# Mutating a nanobody against a Micrococcus acyl-CoA ligase

The target is an acetoacetyl-CoA synthetase / long-chain-fatty-acid–CoA ligase from Micrococcus, possibly a single domain of it: MRPEAVGELAHLRGGLNVYPREIEEVLYEHPAVAEAAVVGVPHPELGQDVAAHVVLAPGAHATEDELIQHVKSQVAPYKYPRTVSVRDGLPKTATGKILKRGLTPAE

The starting binder is a 119-residue nanobody: QVKLQESGGGLVQPGGSLRLSCASSVPFFHLKVVGWYRQAPGKQRELVAGINRKKSIAYADSVKGRFTISRDDAKNTVFLQMNSLTTEDTAVYYCNARSIGSLGHMAYWGQGTQVTVSS

Co-folded model of the target and the binder:
Amino acid sequence: MRPEAVGELAHLRGGLNVYPREIEEVLYEHPAVAEAAVVGVPHPELGQDVAAHVVLAPGAHATEDELIQHVKSQVAPYKYPRTVSVRDGLPKTATGKILKRGLTPAE
Amino acid sequence: QVKLQESGGGLVQPGGSLRLSCASSVPFFHLKVVGWYRQAPGKQRELVAGINRKKSIAYADSVKGRFTISRDDAKNTVFLQMNSLTTEDTAVYYCNARSIGSLGHMAYWGQGTQVTVSS
């Protein structure tokens, strides 16, 4: 994976790098997914972890575990998000872009 | 620029069948997910079925077991076989595709094809 994507970098245990955009691309390949955003989150033992937030297409059904397994099957084991939250919507900027600051917990 | 063209809609009796087709102006390997949405009068557009490049499929619960999505990558065409139709399936059916751009994901829509189930 080339690291030229614009976006945040999440560091996990042992200094392994996870790029949120790589995980988002995999989530968007799930037919039930309408929107996805992946953010780094603080982890007291790992330094950082990744968390995914997903909006399903109207009429679609997928569990959070199904979405985790979808990503886990397609990336190296250290890269998959440990949590996926299915949400009603994602925060947006005035121009309609996903606003990741609204998804990142305070440290 | 992705152009999607639906065909196969029409009027059918309850219990009948229709097959919708959607042709893409670009090779399907440029598209992550292709599929079908529908919008009945007074309702939100909802997913009917989607299929990705690895042939993984999602169906709406309301159509599972009655509808089948398939894709022909050589013809850049996605199909929706609709069996056991009821009046609740009456809607405009839209082909939908998603691709990946450098700044995000692009969603493309066809113009829609009317399906009317009426006795």

The site runs from the target's helical Tyr28 and Glu29 through the loop bearing Pro31 and Val33 to Ala34, and takes in a second loop around Pro58 and a helix carrying Gln74.

Residues are numbered sequentially along each chain, without an antibody numbering scheme. Each design mutates the parent, the best nanobody so far. All structures and effects below are computed predictions, plausible but untested by experiment.

## 1. Arg98Val and His105Tyr

It seems that Arg98Val and His105Tyr, placed in the parent, are very unfavorable to predicted binding. Both lie in CDR3. Arg98 hydrogen-bonds to the backbone of the target's Val33, whereas valine has no side-chain donor and makes no lasting contact. Tyr105 keeps histidine's contact with the target's Tyr28 and extends to Glu24 and Glu25, bonding to the latter's backbone, but these gains apparently cannot compensate.

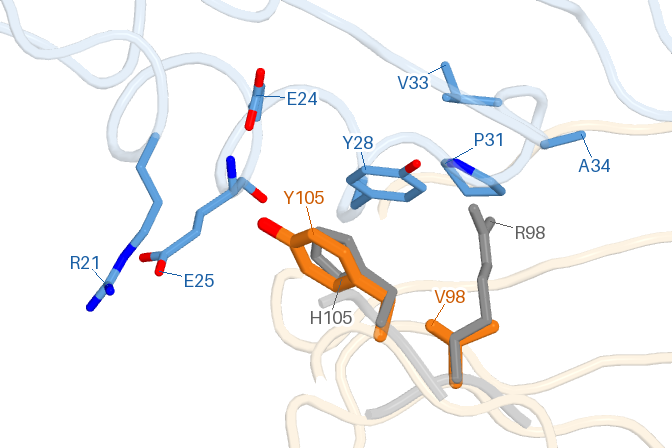
His105Tyr and Arg98Val near the target's Glu25, Tyr28 and Val33, with old side chains gray, new ones orange and target residues blue. Here and below, any dashes link polar atoms that lie close in one sampled model; the discussion ignores those that don't recur across predictions.

## 2. Val33Ile and Ser102Arg

Assuming the binder acquires Val33Ile and Ser102Arg, the complex is expected to be much less stable. In CDR1, isoleucine rests on the target's Glu29 and Pro31 as valine does, and CDR3 position 102 still only grazes the target's Arg21. Elsewhere, the binder's Lys32 and Arg53 lose their salt bridges to Glu25 and Glu29. Added bulk or repulsion between the arginines may shift the fit.

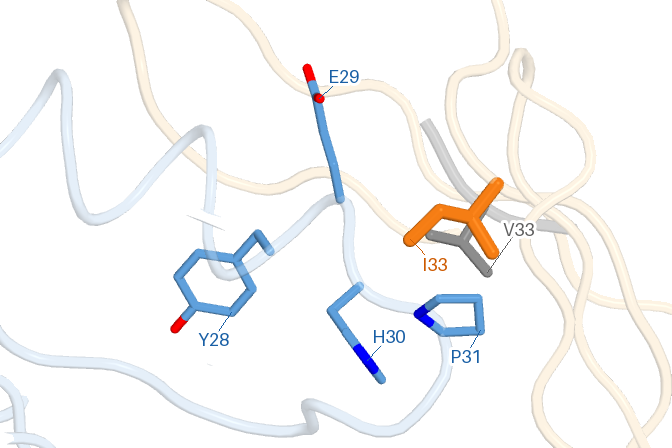
Val33Ile beside the target's Glu29 and Pro31.

## 3. Val33Ile and His105Arg

Val33Ile with His105Arg seems to hurt binding in the model. Ile33 again keeps valine's contacts, while Arg105 trades packing on the target's Tyr28 for a salt bridge with Glu24. An exposed ion pair may be poor compensation for ring packing, though isoleucine could also be responsible.

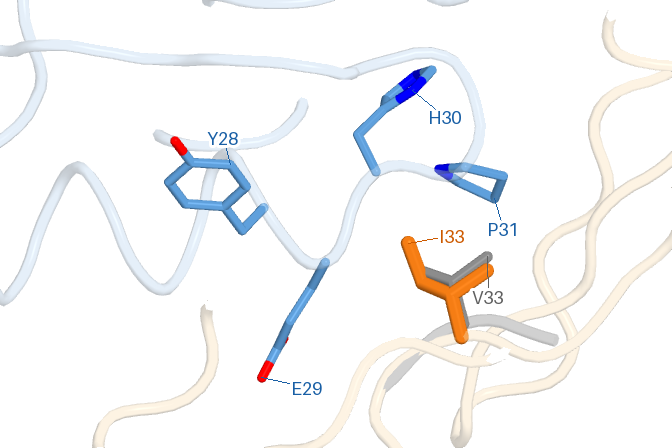
Val33Ile with the target's Tyr28, Glu29 and Pro31.

## 4. Lys32Ala and Arg98Lys

Against the parent, the design with Lys32Ala and Arg98Lys is predicted to bind more weakly. CDR1's Lys32 pairs with the target's Glu25 and lies along Tyr28 and Glu29; alanine is too short for either role. Lys98 still bonds to the backbone of the target's Val33 and adds that of Tyr28, so truncating Lys32 is the likelier cause.

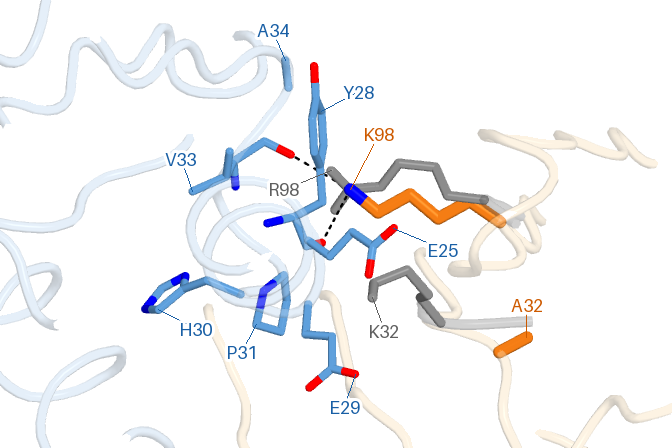
Arg98Lys and Lys32Ala near the target's Glu25, Tyr28, Glu29 and Val33.

## 5. Ser56Gly and Ser102Gly

Carrying Ser56Gly and Ser102Gly, the modelled complex appears about as stable as the parent's. CDR2 position 56 brushes the target's Pro31 before and after, and position 102 loses only a faint contact with Arg21. Neither hydroxyl seems to contribute much.

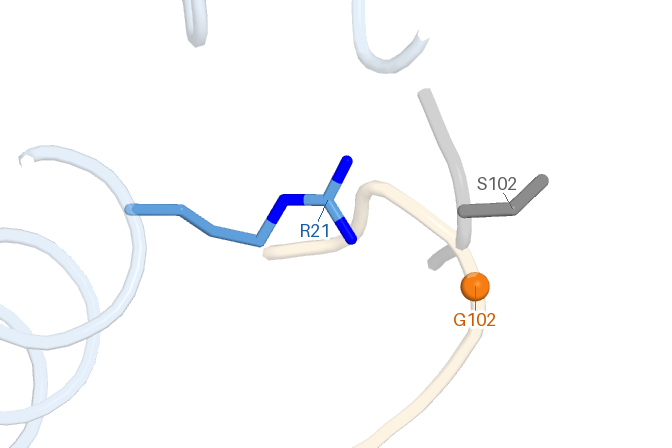
Ser102Gly near the target's Arg21.

## 6. Gly50Pro and Leu103Ala

Gly50Pro and Leu103Ala together seem highly unfavorable to predicted binding. No reliable binding geometry emerges. In the parent, Gly50 of CDR2 just meets the target's Pro31, and Leu103 of CDR3 just meets Arg21. Such light contacts explain little, but proline could distort the strand leading into CDR2.

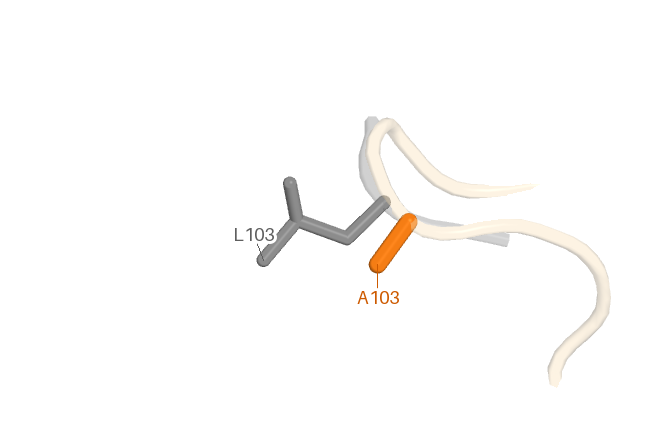
Leu103Ala overlaid on the parent's pose, with no target residue near enough to draw.

## 7. Gly50Met and Ala58Trp

If the binder takes on Gly50Met and Ala58Trp, the predicted complex is far less stable. Its arrangement becomes uncertain. Gly50 and Ala58, both in CDR2, face the target's Pro31, with Ala58 also fitting against Ala32. Large side chains probably lack room here.

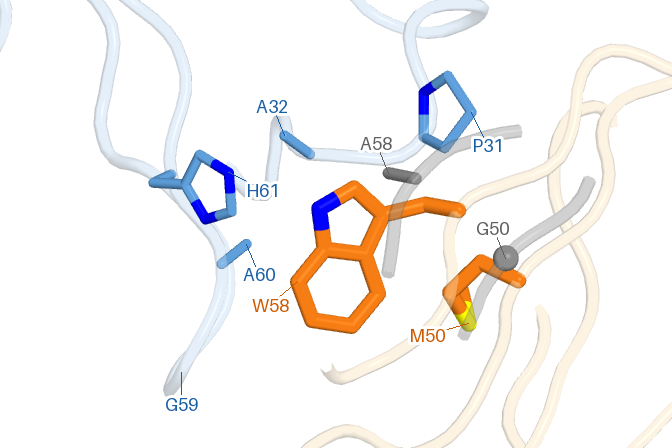
Ala58Trp and Gly50Met beside the target's Pro31, Ala32 and Ala60.

## 8. Ile51Leu and Arg98His

Ile51Leu with Arg98His seems to hurt predicted binding badly. The nanobody finds no convincing placement. Histidine may be too short to reproduce Arg98's bond to the backbone of the target's Val33. Ile51, in CDR2, only skims the target's Pro31, though changing its branching could disturb the binder's own packing.

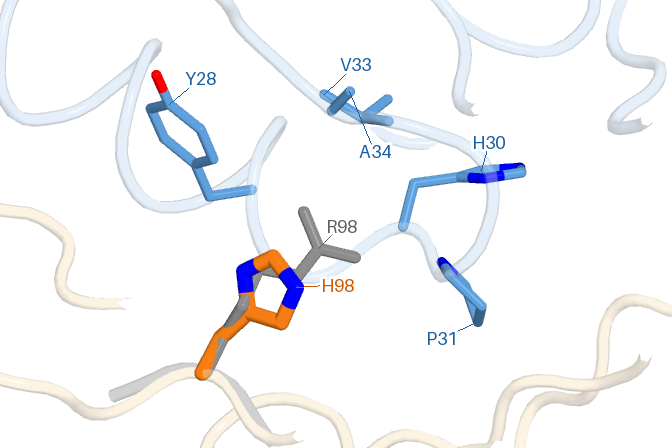
Arg98His near the target's Tyr28, Val33 and Ala34.

## 9. Ile51Pro and Ser102Asn

Compared with the parent, Ile51Pro with Ser102Asn gives much weaker predicted binding. The docking is unresolved. The original residues hardly engage the target's Pro31 and Arg21, so lost contacts are an unlikely explanation. Proline, which lacks a backbone NH, may disrupt the base of CDR2.

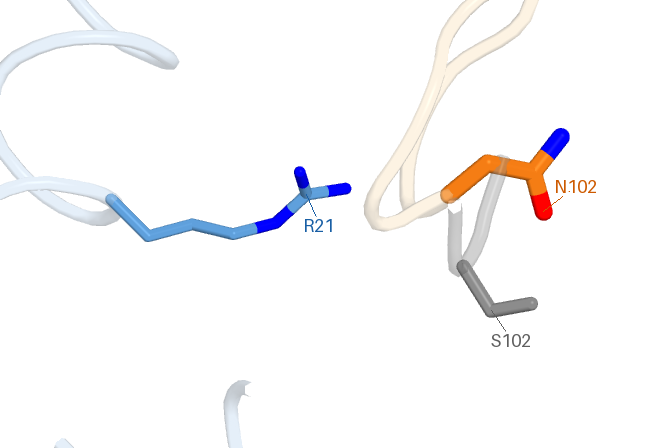
Ser102Asn overlaid on the parent's pose near the target's Arg21.

## 10. Gly101Met and Leu103Trp

With Gly101Met and Leu103Trp, the computed complex appears roughly as stable as the parent's. CDR3 position 101 gives up its backbone hydrogen bond to the target's Arg21, while the broad tryptophan ring settles against Arg21 and Glu25. The changes may cancel, or both may matter little.

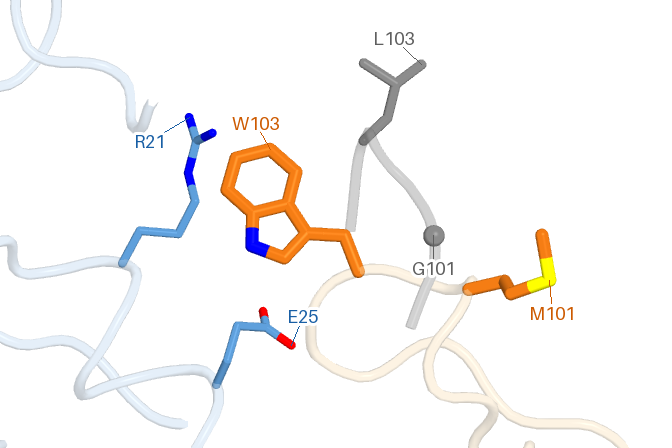
Leu103Trp and Gly101Met near the target's Arg21 and Glu25, with the parent overlaid on the new pose.

## 11. Ser56Asp and Gly104Asp

It seems that Ser56Asp and Gly104Asp are of little consequence for predicted binding. Asp56 remains at the fringe of the target's Pro31, and CDR3 position 104 loses a marginal contact with Arg21. Neither carboxylate finds a partner, and both probably stay in solvent.

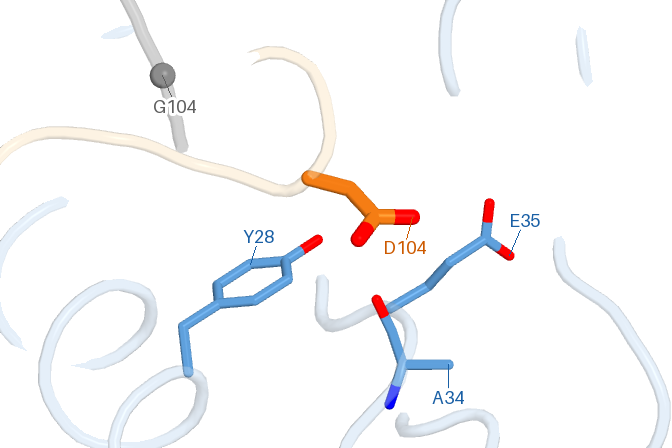
Gly104Asp with the target's Tyr28, Ala34 and Glu35, the parent overlaid on the new pose.

## 12. Val33Pro and Arg53Ile

Once the binder acquires Val33Pro and Arg53Ile, the complex is expected to be less stable. Pro33 preserves packing on the target's Glu29 and Pro31, but isoleucine cannot replace the salt bridge from CDR2's Arg53 to Glu29. The binder's Lys32 also loses its pairing with Glu25. Weaker attraction to this acidic helix is a plausible cause.

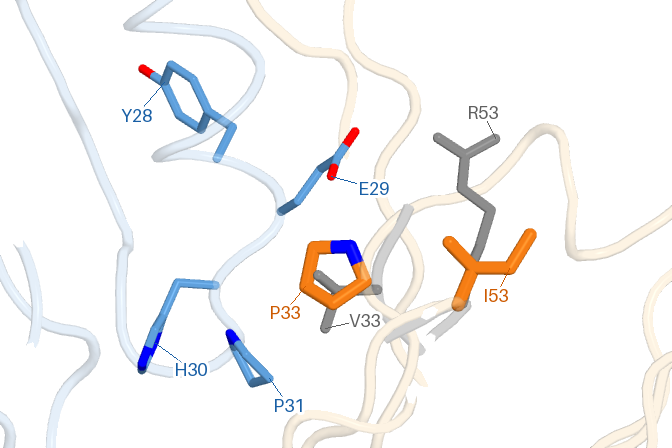
Val33Pro and Arg53Ile beside the target's Tyr28, Glu29 and Pro31.

## 13. Asn52Tyr and Gly101Tyr

Asn52Tyr with Gly101Tyr seems very damaging to predicted binding. No dependable pose remains. In the parent, CDR2's Asn52 bonds to the backbone of the target's Glu29, at a distance ill suited to a long aromatic side chain. Since design 10 tolerates losing Gly101 and its bond to Arg21, suspicion falls mainly on Tyr52.

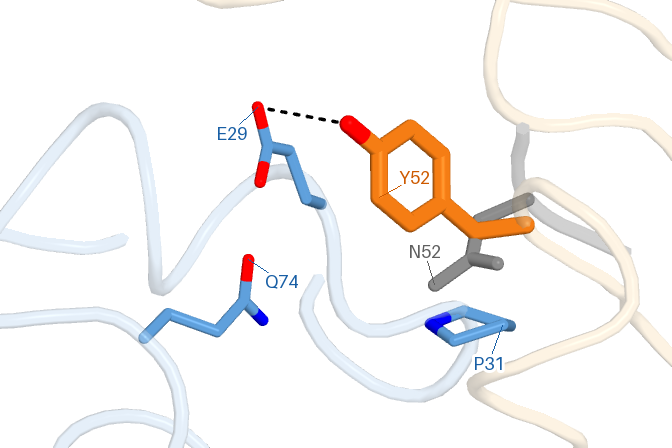
Asn52Tyr near the target's Glu29, Pro31 and Gln74.

## 14. Ser102Asp and Ala107Arg

Relative to the parent, Ser102Asp with Ala107Arg gives stronger predicted binding. This design becomes the parent. Position 102 shifts its light contact from the target's Arg21 to Glu25, and Arg107, also in CDR3, just reaches the target's Val33 and Ala34, which alanine does not. Arg98 gains a bond to the backbone of Ala34. The benefit may come from reseating the loop, and neither mutation can be credited alone.

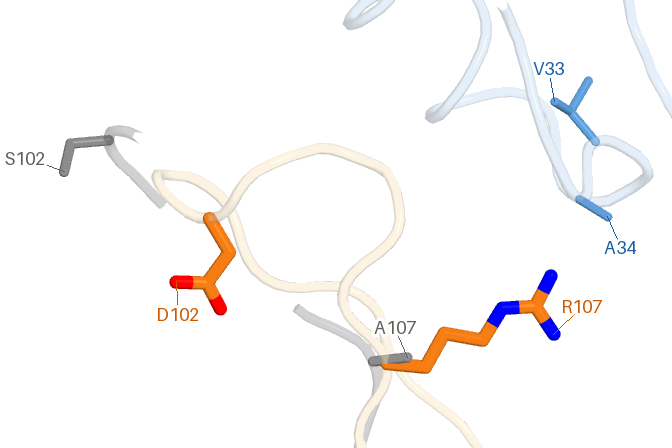
Ser102Asp and Ala107Arg with the target's Val33 and Ala34, the earlier binder overlaid on the new pose.

## 15. Gly50Tyr and Gly104Lys

Carrying Gly50Tyr and Gly104Lys, the modelled complex appears far less stable than the parent's. Its geometry cannot be trusted. Gly104 bonds through its backbone to the target's Glu25 in this parent, and lysine might disturb that. However, proline, methionine and tyrosine at position 50 all accompany the same failure, suggesting that glycine is needed opposite the target's Pro31.

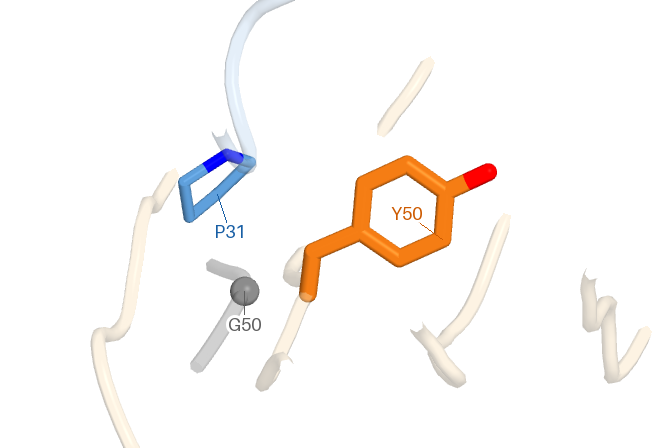
Gly50Tyr beside the target's Pro31.

## 16. Lys32His and Arg98Tyr

Placed in the parent, Lys32His and Arg98Tyr seem strongly unfavorable to predicted binding. Histidine loses lysine's salt bridge with the target's Glu25 and its packing on Glu29. Tyr98 still leans on the target's Tyr28 but forfeits arginine's bonds to the backbones of Tyr28, Val33 and Ala34. A ring apparently cannot stand in for a flexible, charged donor.

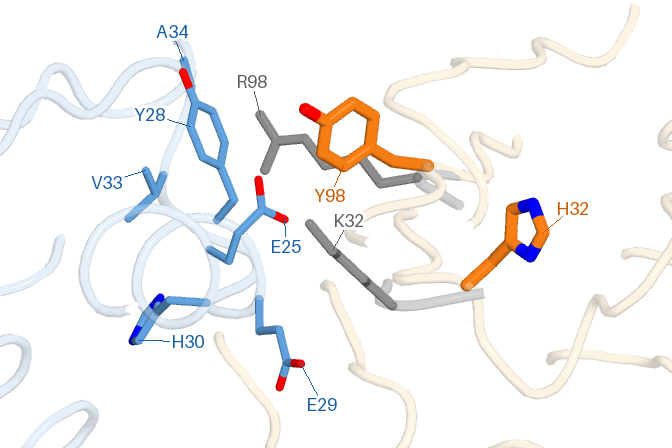
Arg98Tyr and Lys32His near the target's Glu25, Tyr28, Glu29 and Val33.

## 17. Gly104Thr and Arg107His

Assuming the binder acquires Gly104Thr and Arg107His, the complex is expected to be about as stable as before. Neither new residue holds a steady contact. Gly104's bond to the target's Glu25, Arg107's light contacts and Arg98's bond to Tyr28 all disappear, so these seem dispensable. The parent stays, with Gly104 and Arg107.

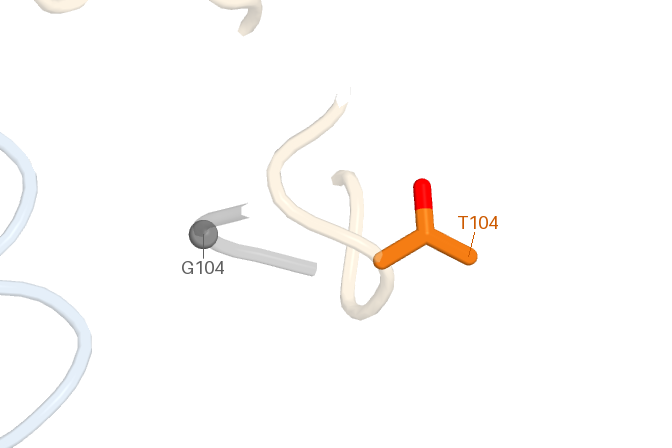
Gly104Thr with the parent overlaid on the new pose and no target residue near enough to draw.

## 18. Ile51Tyr and Arg98Asn

Ile51Tyr with Arg98Asn seems to hurt predicted binding severely. No credible complex is found. Asparagine can donate hydrogen bonds but probably falls short of the target backbone that Arg98 reaches. Ile51 has little contact with the target, yet tyrosine may upset the packing beneath CDR2.

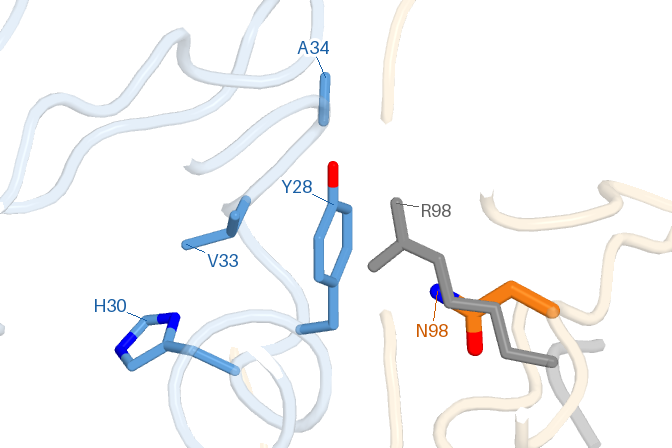
Arg98Asn near the target's Tyr28, Val33 and Ala34.

## 19. Ser56Leu and Ser99Arg

Against the parent, Ser56Leu with Ser99Arg is predicted to bind more strongly. Both mutations are kept. Leu56 packs against the target's His30, Pro31 and His70, where serine, glycine and aspartate only brush Pro31. CDR3 position 99 has no persistent contact before or after. Arg107 now bonds to the backbone of the target's Val33, while Arg98 releases Ala34. Leucine's nonpolar packing is the likeliest explanation, though Arg99 may act indirectly.

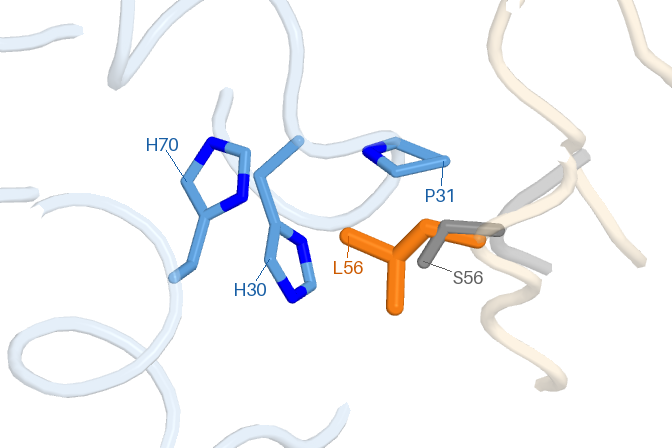
Ser56Leu beside the target's His30, Pro31 and His70.

Design 19 is the best overall, with a confidently modelled interface and much stronger predicted binding than the starting nanobody. It carries Ser56Leu, Ser99Arg, Ser102Asp and Ala107Arg: QVKLQESGGGLVQPGGSLRLSCASSVPFFHLKVVGWYRQAPGKQRELVAGINRKKLIAYADSVKGRFTISRDDAKNTVFLQMNSLTTEDTAVYYCNARRIGDLGHMRYWGQGTQVTVSS

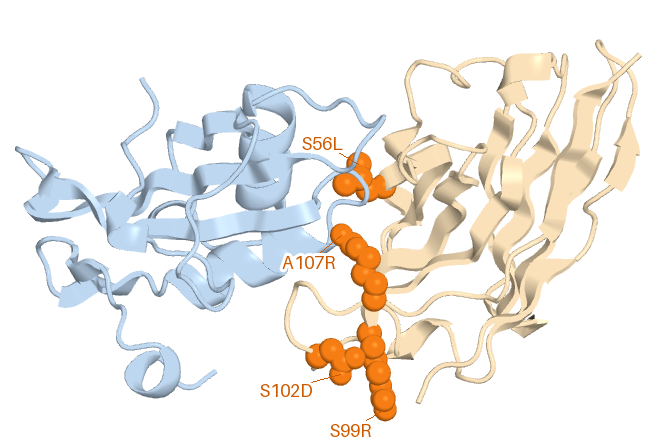
The final complex, with the target pale blue, the binder pale orange and the mutated side chains as orange spheres.

## What the target wants from a binder

The predictions favor hydrogen-bond donors aimed at the target's exposed backbone. Arg98 reaches Tyr28 and Val33, Arg107 also reaches Val33, and the compact Asn52 meets Glu29. Every design replacing Arg98 fares worse, although each includes a second mutation.

Around the target's Pro31, they favor a close nonpolar fit: the binder's Val33, Gly50 and Ala58, with leucine at 56 extending toward His30 and His70. Lys32 is best kept against the acidic helix, even though it retains only its packing on Glu29 in the final model. Lys54 bonds to the target's Gln74, and framework residues Tyr37 and Leu47 hold the Ala57–Ala60 loop, but no design tests these positions.

The predictions argue against bulk at binder positions 50, 52 and 58, replacing Val33 or Ile51, and short or aromatic residues at 98. CDR3 positions 101 to 104 appear more tolerant and carry little of the final interface.